Side-chain substitutions in a minibinder against a YCII-related protein

The target is a YCII-related domain-containing protein from a Chloroflexota bacterium, and the sequence shown may be one domain of it.

Target sequence: MAKYMFLQYVDESKAPRPGTPELQQQIDAFARYLEEVQAAGVFLNGDPCQPSASGFSVTAHDGQAKTTNGPMHPQSPWLNGYFVLDCKDREEAGRWAAKNPAAKGGTVEVHPILSLM

The site combines the face of a target helix with neighboring strands and loops. An 80-residue helical minibinder meets it mainly through its first helix, with support from its second.

Starting binder: MRGLSREQRERALVQRYTFLWLLMYYQSKVAFARSGYADLTAREVFDALHDFAVGFLNEKGVSEEMQREIKRRVLEEVLR

Predicted structure:
Amino acid sequence: MAKYMFLQYVDESKAPRPGTPELQQQIDAFARYLEEVQAAGVFLNGDPCQPSASGFSVTAHDGQAKTTNGPMHPQSPWLNGYFVLDCKDREEAGRWAAKNPAAKGGTVEVHPILSLM
Amino acid sequence: MRGLSREQRERALVQRYTFLWLLMYYQSKVAFARSGYADLTAREVFDALHDFAVGFLNEKGVSEEMQREIKRRVLEEVLR
């Protein structure tokens, strides 16, 4: 068993408005995903992020820090949330990544986490 | 897998629907900004999606008591 970080990258230009079928469909898809990971007992943590425009990056070199506002990459898709799941192995983590709604129109980047405790 | 107590199952449901309501909020905020409404306050965005969020929770059979706890958590986060 190992912890895996799942980083969700999505196209914000396609963010659905309230009262549209697209919002309902997206929320239903994430509801099913959360139900499945919770029922399987693999869910450890997960949060949606604020819009990518509120993000920023910091690079430090020779004691000087430079801050760049907004998402690190200038083009979609952009990070909008994460999950941490406790999976048997990389193959199980890959199956959960494929089920994540962000994988269908964006991408899910998966990283195994060092188990310190 | 674990055998979850009733209390653990209820906490999982609160966690799930808090996540989903926050997702609705942030997606709506992005959509509003794209449509020229980038200056809406957090409360205005919350109010604009409130009926949708309550309707969604009602459809899922979430009790009124649990909905109040979920709403409380969402408001604490978005008004922070």

Each step makes substitutions in the parent, meaning the best design so far. All structures and outcomes are computed, and none has experimental confirmation.

Problem: Is the Leu20His + Phe32Tyr variant predicted to bind the target more strongly than the starting design?

Solution: No, it is predicted to bind far more weakly. In the parent, binder Leu20 nestles among target Ile27, Phe30, Ala31 and Leu34, while binder Phe32 rests on target Pro18. The variant cannot be placed reliably on the target. Polar histidine plausibly suits that greasy patch poorly, but either substitution could be responsible.

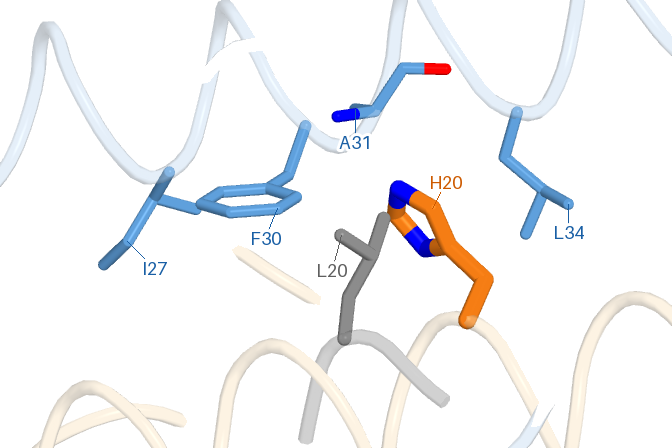
Leu20His beside target Ile27, Phe30, Ala31 and Leu34, with the old side chain gray, the new one orange and target residues blue. Only one of the repeated predictions is pictured each time, with dashes for its possible hydrogen bonds; a bond that most other predictions lack is treated as absent in the text.

Problem: Does Ser35Asp damage the interface between this binder and the target?

Solution: No, it is expected to benefit binding. Binder Ser35 only grazes target Arg17, whereas aspartate lies against it and forms a salt bridge. Pairing these charges apparently outweighs a lost hydrogen bond from binder Arg34 to the backbone of target Glu12. This variant becomes the parent.

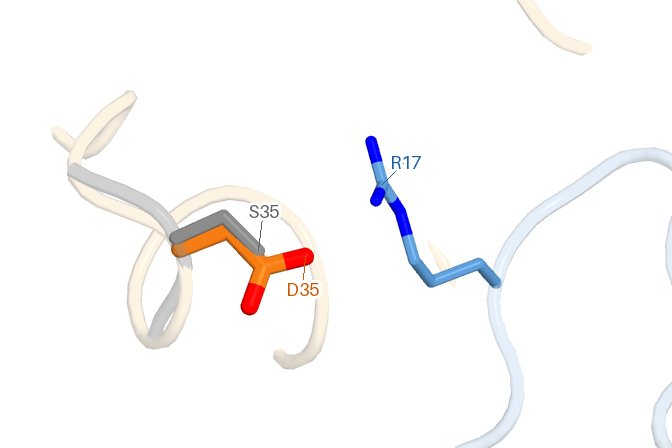
Ser35Asp beside target Arg17.

Problem: Is binding diminished in the Val30Ala variant?

Solution: No, predicted binding is about the same. Binder Val30 touches target Glu12, Ala15 and Pro51, and alanine keeps only Pro51. Valine's extra reach seems dispensable, perhaps because binder Leu23 and Gln27 pick up contacts. The parent stays.

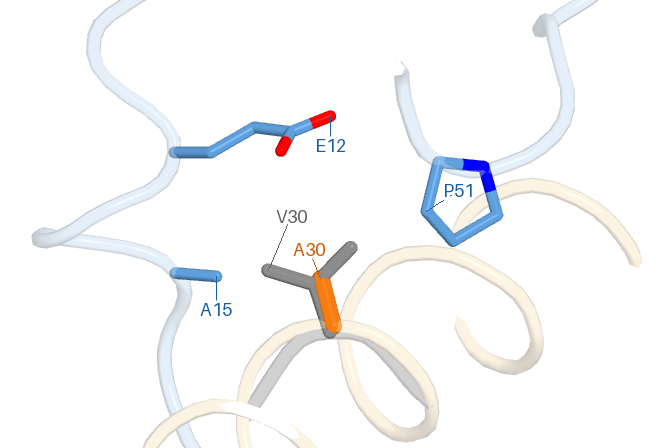
Val30Ala with target Glu12, Ala15 and Pro51.

Problem: Relative to the parent, would Leu23Gly be expected to raise or lower binding?

Solution: Lower it, most likely. Binder Leu23 covers target Ile27 and Phe30, while glycine merely brushes target Pro48. Removing the side chain probably leaves hydrophobic surface uncovered, and glycine may also loosen the helix. Leucine is retained.

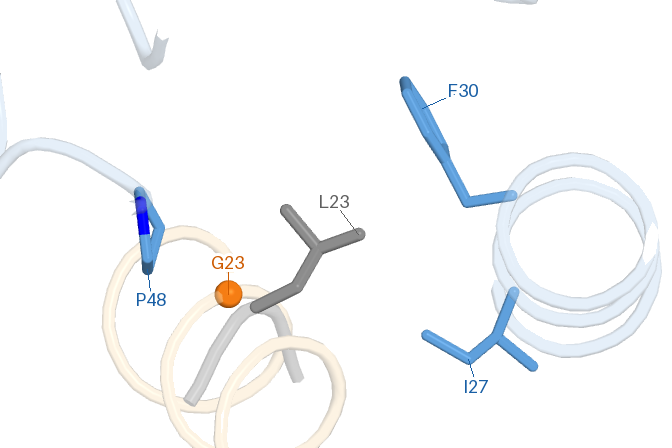
Leu23Gly with target Ile27, Phe30 and Pro48.

Problem: Which better describes Leu20Phe + Phe56Asn: a stronger binder than the parent, or a weaker one?

Solution: A much weaker one, by prediction. At binder position 20, phenylalanine keeps target Ile27, Ala31 and Leu34 but loses Phe30, and neighboring binder Phe19 leaves target Leu34 and Phe83. Binder position 56 trades contact with target Ile27 for a hydrogen bond to target Gln24. The new ring may disturb the central fit, though the two effects cannot be separated. Neither substitution is kept.

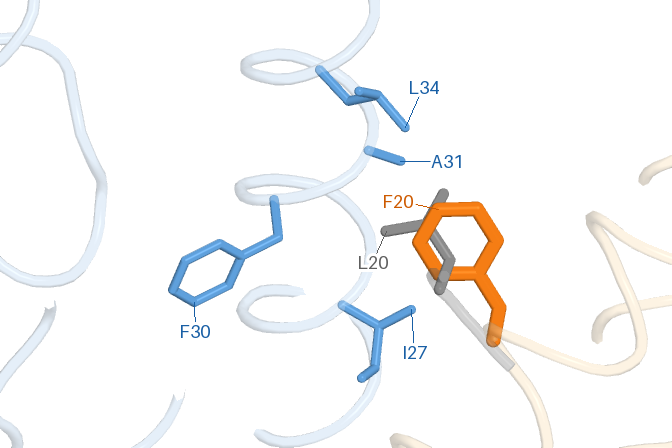
Leu20Phe with target Ile27, Phe30, Ala31 and Leu34.

Problem: Is the Ala12Arg + Ser28Leu variant predicted to bind more strongly?

Solution: No, it is predicted to bind far more weakly, so the parent stands. Binder Arg12 preserves alanine's backbone hydrogen bond to target Gln38 and adds a bond to that residue's backbone. Binder Leu28 touches target Pro18, as serine does. Binder Lys29 loses target Pro51, but these modest changes do not explain so large a drop.

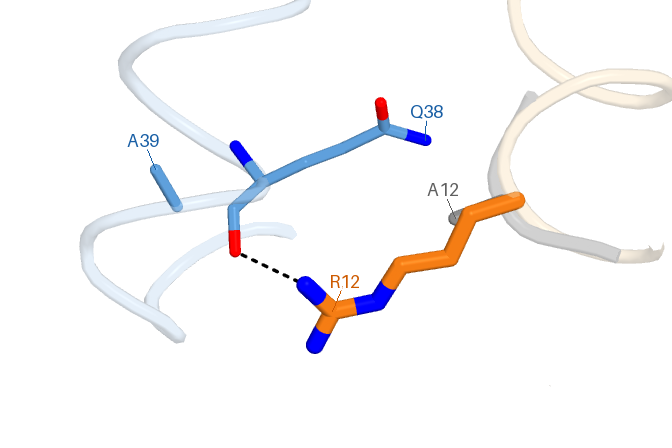
Ala12Arg near target Gln38 and Ala39.

Problem: Can you tell whether Phe56Gln damages the interface?

Solution: Yes, binding is expected to suffer. Phe56, on the binder's second helix, leans on target Ile27; glutamine instead hydrogen-bonds to target Gln24, as asparagine does. Seen alone here, that exchange suggests nonpolar cover is worth more than the polar bond. Phenylalanine stays.

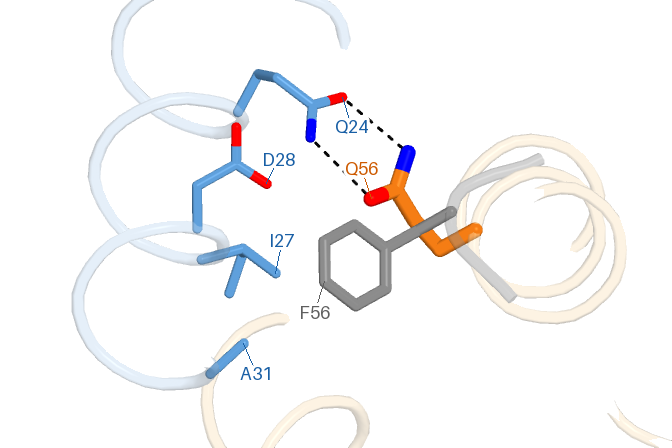
Phe56Gln with target Gln24, Ile27, Asp28 and Ala31.

Problem: Is binding diminished in the Tyr26Val + Gln27His variant?

Solution: No, modelled binding is essentially unchanged. At binder position 26, valine keeps target Gln50 and Pro51 but gives up Cys49. At binder position 27, histidine replaces a hydrogen bond to target Gln26 with contacts on target Pro16 and Leu23. Binder Lys60 also gains a salt bridge to target Asp28. Gains and losses may cancel, and the parent remains.

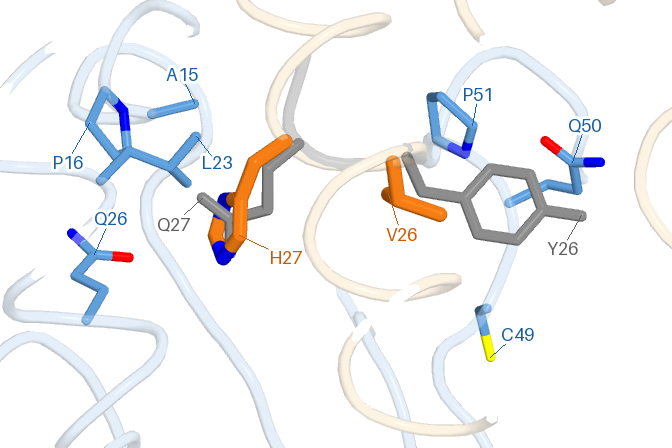
Tyr26Val + Gln27His with target Pro16, Leu23, Gln26, Cys49, Gln50 and Pro51.

Problem: Would Val30Trp be expected to raise or lower binding relative to the parent?

Solution: Lower it, according to the prediction. Tryptophan keeps valine's partners, reaches target Ser13 and hydrogen-bonds to target Glu12. However, binder Lys29 loses target Pro51, and binder Arg34 no longer lies against target Ser13. The bulky ring seems to gain contacts at its neighbors' expense, and it is set aside.

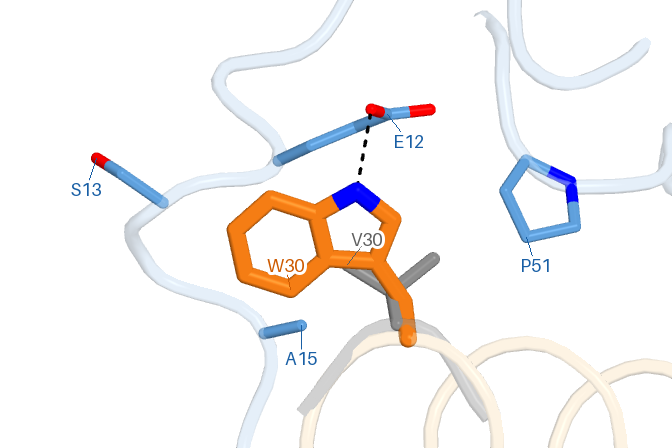
Val30Trp with target Glu12, Ser13, Ala15 and Pro51.

Problem: Is Leu22Pro + Ala31Gly a stronger binder than the parent, or a weaker one?

Solution: A far weaker one, as computed. In the parent, binder Leu22 skims target Pro48 and binder Ala31 sits against target Arg17; the variant has no dependable bound arrangement. Proline and glycine both tend to destabilize helices, so either may undermine the main binding helix. Both are dropped.

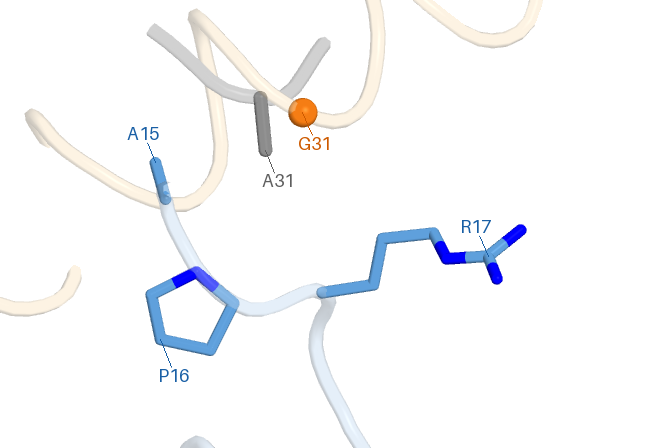
Ala31Gly beside target Ala15, Pro16 and Arg17.

Problem: Is the Val30Ala + Leu49Val variant predicted to bind more strongly?

Solution: Yes, it is predicted to bind more strongly. Binder Ala30 keeps target Glu12 and Pro51 while releasing Ala15. On the binder's second helix, Leu49 has no consistent partner, but valine settles against target Pro18. Since Val30Ala alone is neutral in the same parent, the gain probably comes from Leu49Val or from the combination. Both join Asp35 in the new parent.

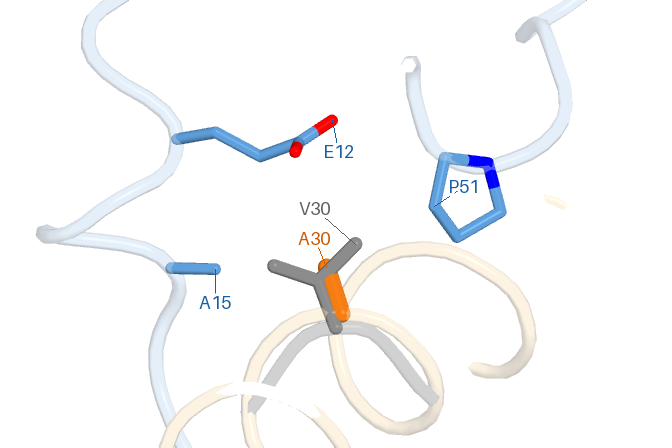
Val30Ala beside target Glu12, Ala15 and Pro51.

Problem: Does Arg16Asn + Phe19Tyr damage the interface?

Solution: Yes, binding is expected to suffer greatly. At binder position 16, asparagine retains target Leu34 and the hydrogen bond to Gln38, but loses arginine's salt bridge with target Glu35. Binder Tyr19 keeps phenylalanine's partners, target Leu34, Gly46, Asp47, Pro48 and Phe83, while bringing a hydroxyl into a largely nonpolar pocket. Either the lost charge or the added polarity could be costly. The parent is unchanged.

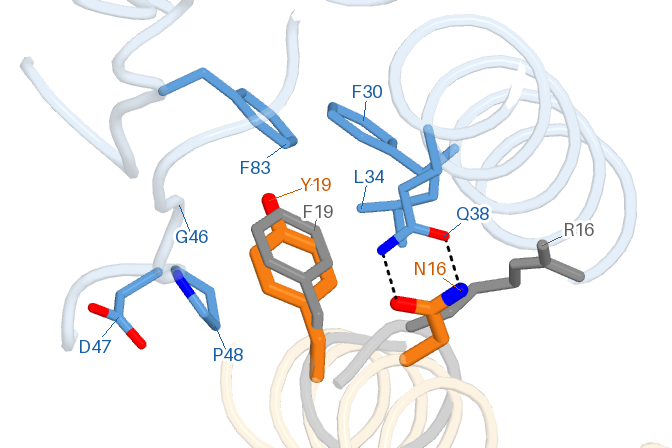
Arg16Asn + Phe19Tyr with target Phe30, Leu34, Gln38, Pro48 and Phe83.

Problem: Is binding diminished in the Gln15Asp + Ala48Leu variant?

Solution: Yes, predicted binding is diminished. Binder Gln15 lightly touches target Gln38 and Phe43, and aspartate makes no lasting contact. Binder position 48 only grazes target Pro18 with either side chain. The cost may be indirect, since binder Val49 loses target Pro18 and binder Lys60 loses a salt bridge to target Glu35. Neither substitution is carried forward.

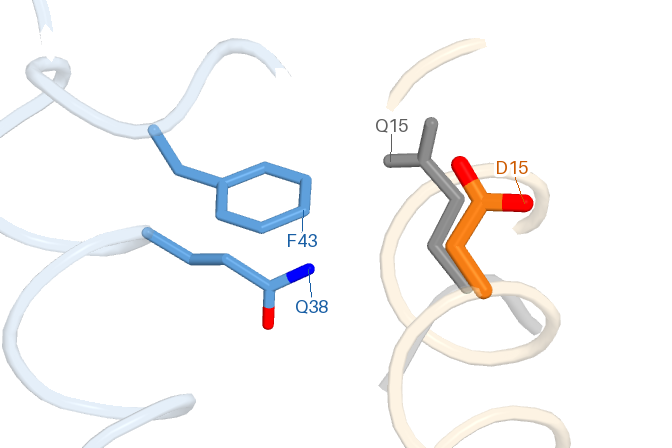
Gln15Asp near target Gln38 and Phe43.

Problem: Relative to the parent, would Leu20Tyr be expected to raise or lower binding?

Solution: Lower it sharply, the prediction says. Binder Leu20 here touches target Phe30, Ala31 and Leu34. Tyrosine hydrogen-bonds to the backbone of target Ala31 but loses Phe30, and binder Arg16 stops resting on target Leu34 and Glu35. Together with the histidine and phenylalanine variants, this suggests that a ring fits poorly here. Leucine stays.

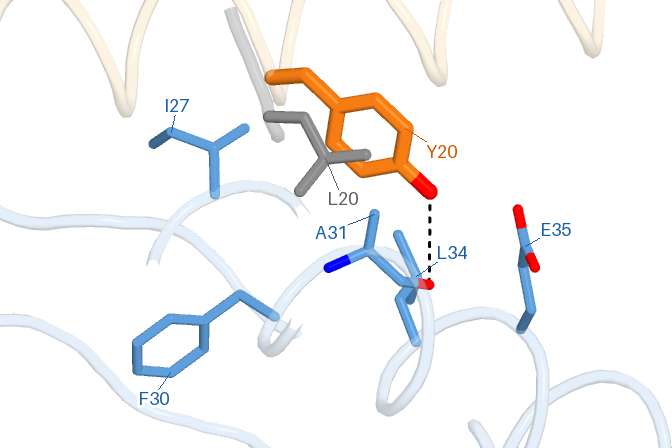
Leu20Tyr with target Ile27, Phe30, Ala31, Leu34 and Glu35.

Problem: Which better describes Gln27Tyr + Val49Ile: stronger than the parent, or weaker?

Solution: Neither; it is predicted to bind about equally. Binder Tyr27 extends glutamine's contacts with target Pro16 and Gln26 to target Ala15, Leu23 and Ile27, and hydrogen-bonds to Gln26. Meanwhile binder Ile49 only skims target Pro18, where valine sits snugly, and binder Leu23 and Tyr26 lose target Pro48. These changes may offset each other, and the parent stays.

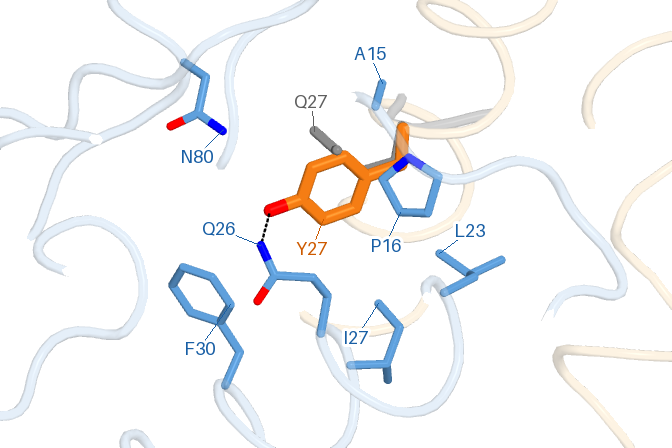
Gln27Tyr with target Ala15, Pro16, Leu23, Gln26 and Ile27.

Problem: Is the Ala31Leu + Phe32Ser variant predicted to bind more strongly?

Solution: No, it is predicted to bind far more weakly. Binder Ala31 fits against target Ala15 and Arg17, and binder Phe32 against target Arg17 and Pro18. Leucine makes only glancing contact with this loop, and serine has no stable partner. Extra bulk at 31 may hold the loop away, or the missing ring may leave it unsupported. The pair is not kept.

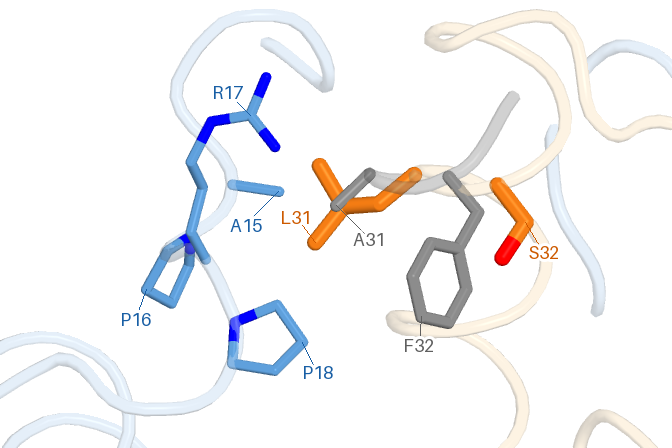
Ala31Leu + Phe32Ser with target Ala15, Pro16, Arg17 and Pro18.

Problem: Can you tell whether Tyr26Ser + Glu65Ala damages the interface?

Solution: It does not; binding is expected to benefit. Binder Tyr26 lies along target Pro48, Cys49, Gln50 and Pro51, a stretch that serine scarcely reaches. Yet binder Lys29 gains a hydrogen bond to target Gln50, and binder Leu20 regains target Ile27. Position 65, on the binder's third helix, has no regular target contact before or after. A smaller residue at 26 may let the helix settle, or removing a negative charge may help, so neither gets sole credit. Both enter the parent.

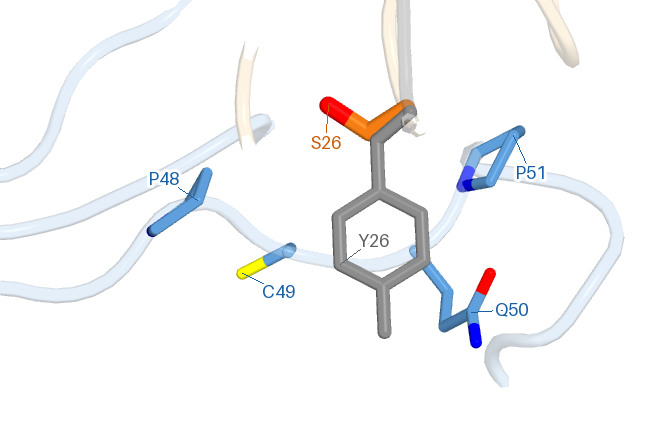
Tyr26Ser with target Pro48, Cys49, Gln50 and Pro51.

Problem: Is binding diminished in the Lys60Arg variant?

Solution: No, computed binding is about the same. Binder Lys60 has no persistent partner in this parent, and arginine only brushes target Asp28 and Ala31. Exchanging positive side chains at the rim appears to matter little, and lysine remains.

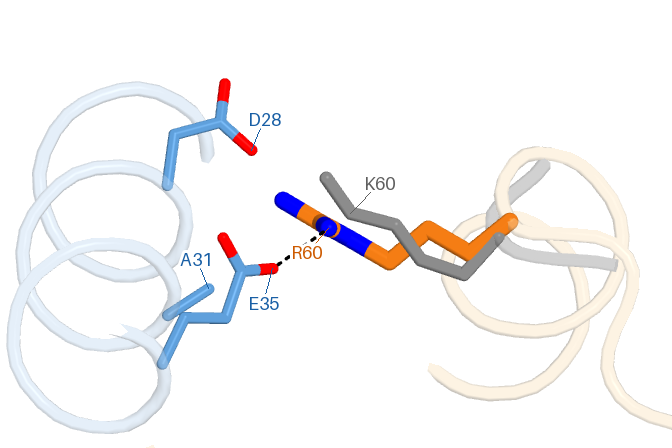
Lys60Arg near target Asp28, Ala31 and Glu35.

Problem: Would Phe19Asp be expected to raise or lower binding relative to the parent?

Solution: Lower it greatly, by prediction. Binder Phe19 fills a pocket lined by target Phe30, Leu34, Gly46, Asp47, Pro48 and Phe83. With aspartate, no trustworthy complex emerges, presumably because a short, charged side chain neither fills the pocket nor tolerates burial there. Phenylalanine is retained.

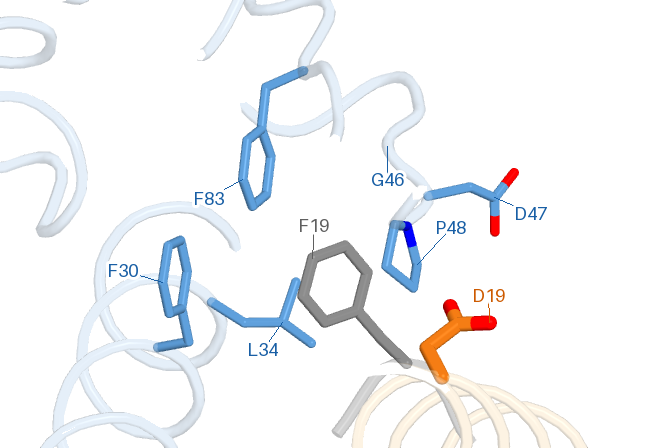
Phe19Asp with target Phe30, Leu34, Gly46, Asp47, Pro48 and Phe83.

The best design of the series carries Tyr26Ser + Val30Ala + Ser35Asp + Leu49Val + Glu65Ala. It ranks far above the start in predicted binding, and its interface is modelled with confidence.

Final binder: MRGLSREQRERALVQRYTFLWLLMYSQSKAAFARDGYADLTAREVFDAVHDFAVGFLNEKGVSEAMQREIKRRVLEEVLR

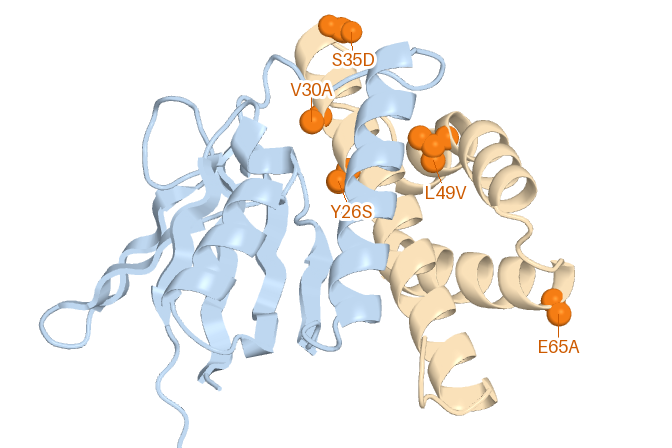
The final complex, with the target pale blue, the binder pale orange and side chains that differ from the start as orange spheres.

What, then, does this target want? The predictions favor a hydrophobic center on an intact helix: binder Phe19 in the pocket by target Phe83, with binder Leu20 and Leu23 against target Ile27 and Phe30. From the binder's second helix, they favor Phe56 over a polar amide beside target Ile27, and Val49 against target Pro18. Around this center they favor complementary charges, with binder Asp35 facing target Arg17 and, less certainly, binder Arg16 facing target Glu35.

Small side chains suffice at binder positions 26 and 30, while 27 and 60 tolerate the changes tried. Binder Ala31 and Phe32 seem worth preserving, although that evidence comes from paired substitutions. The predictions disfavor rings at binder position 20, aspartate at 19, tryptophan at 30, and glycine or proline within the binding helix. They also caution against judging a substitution by its own new contacts, since its neighbors may lose theirs.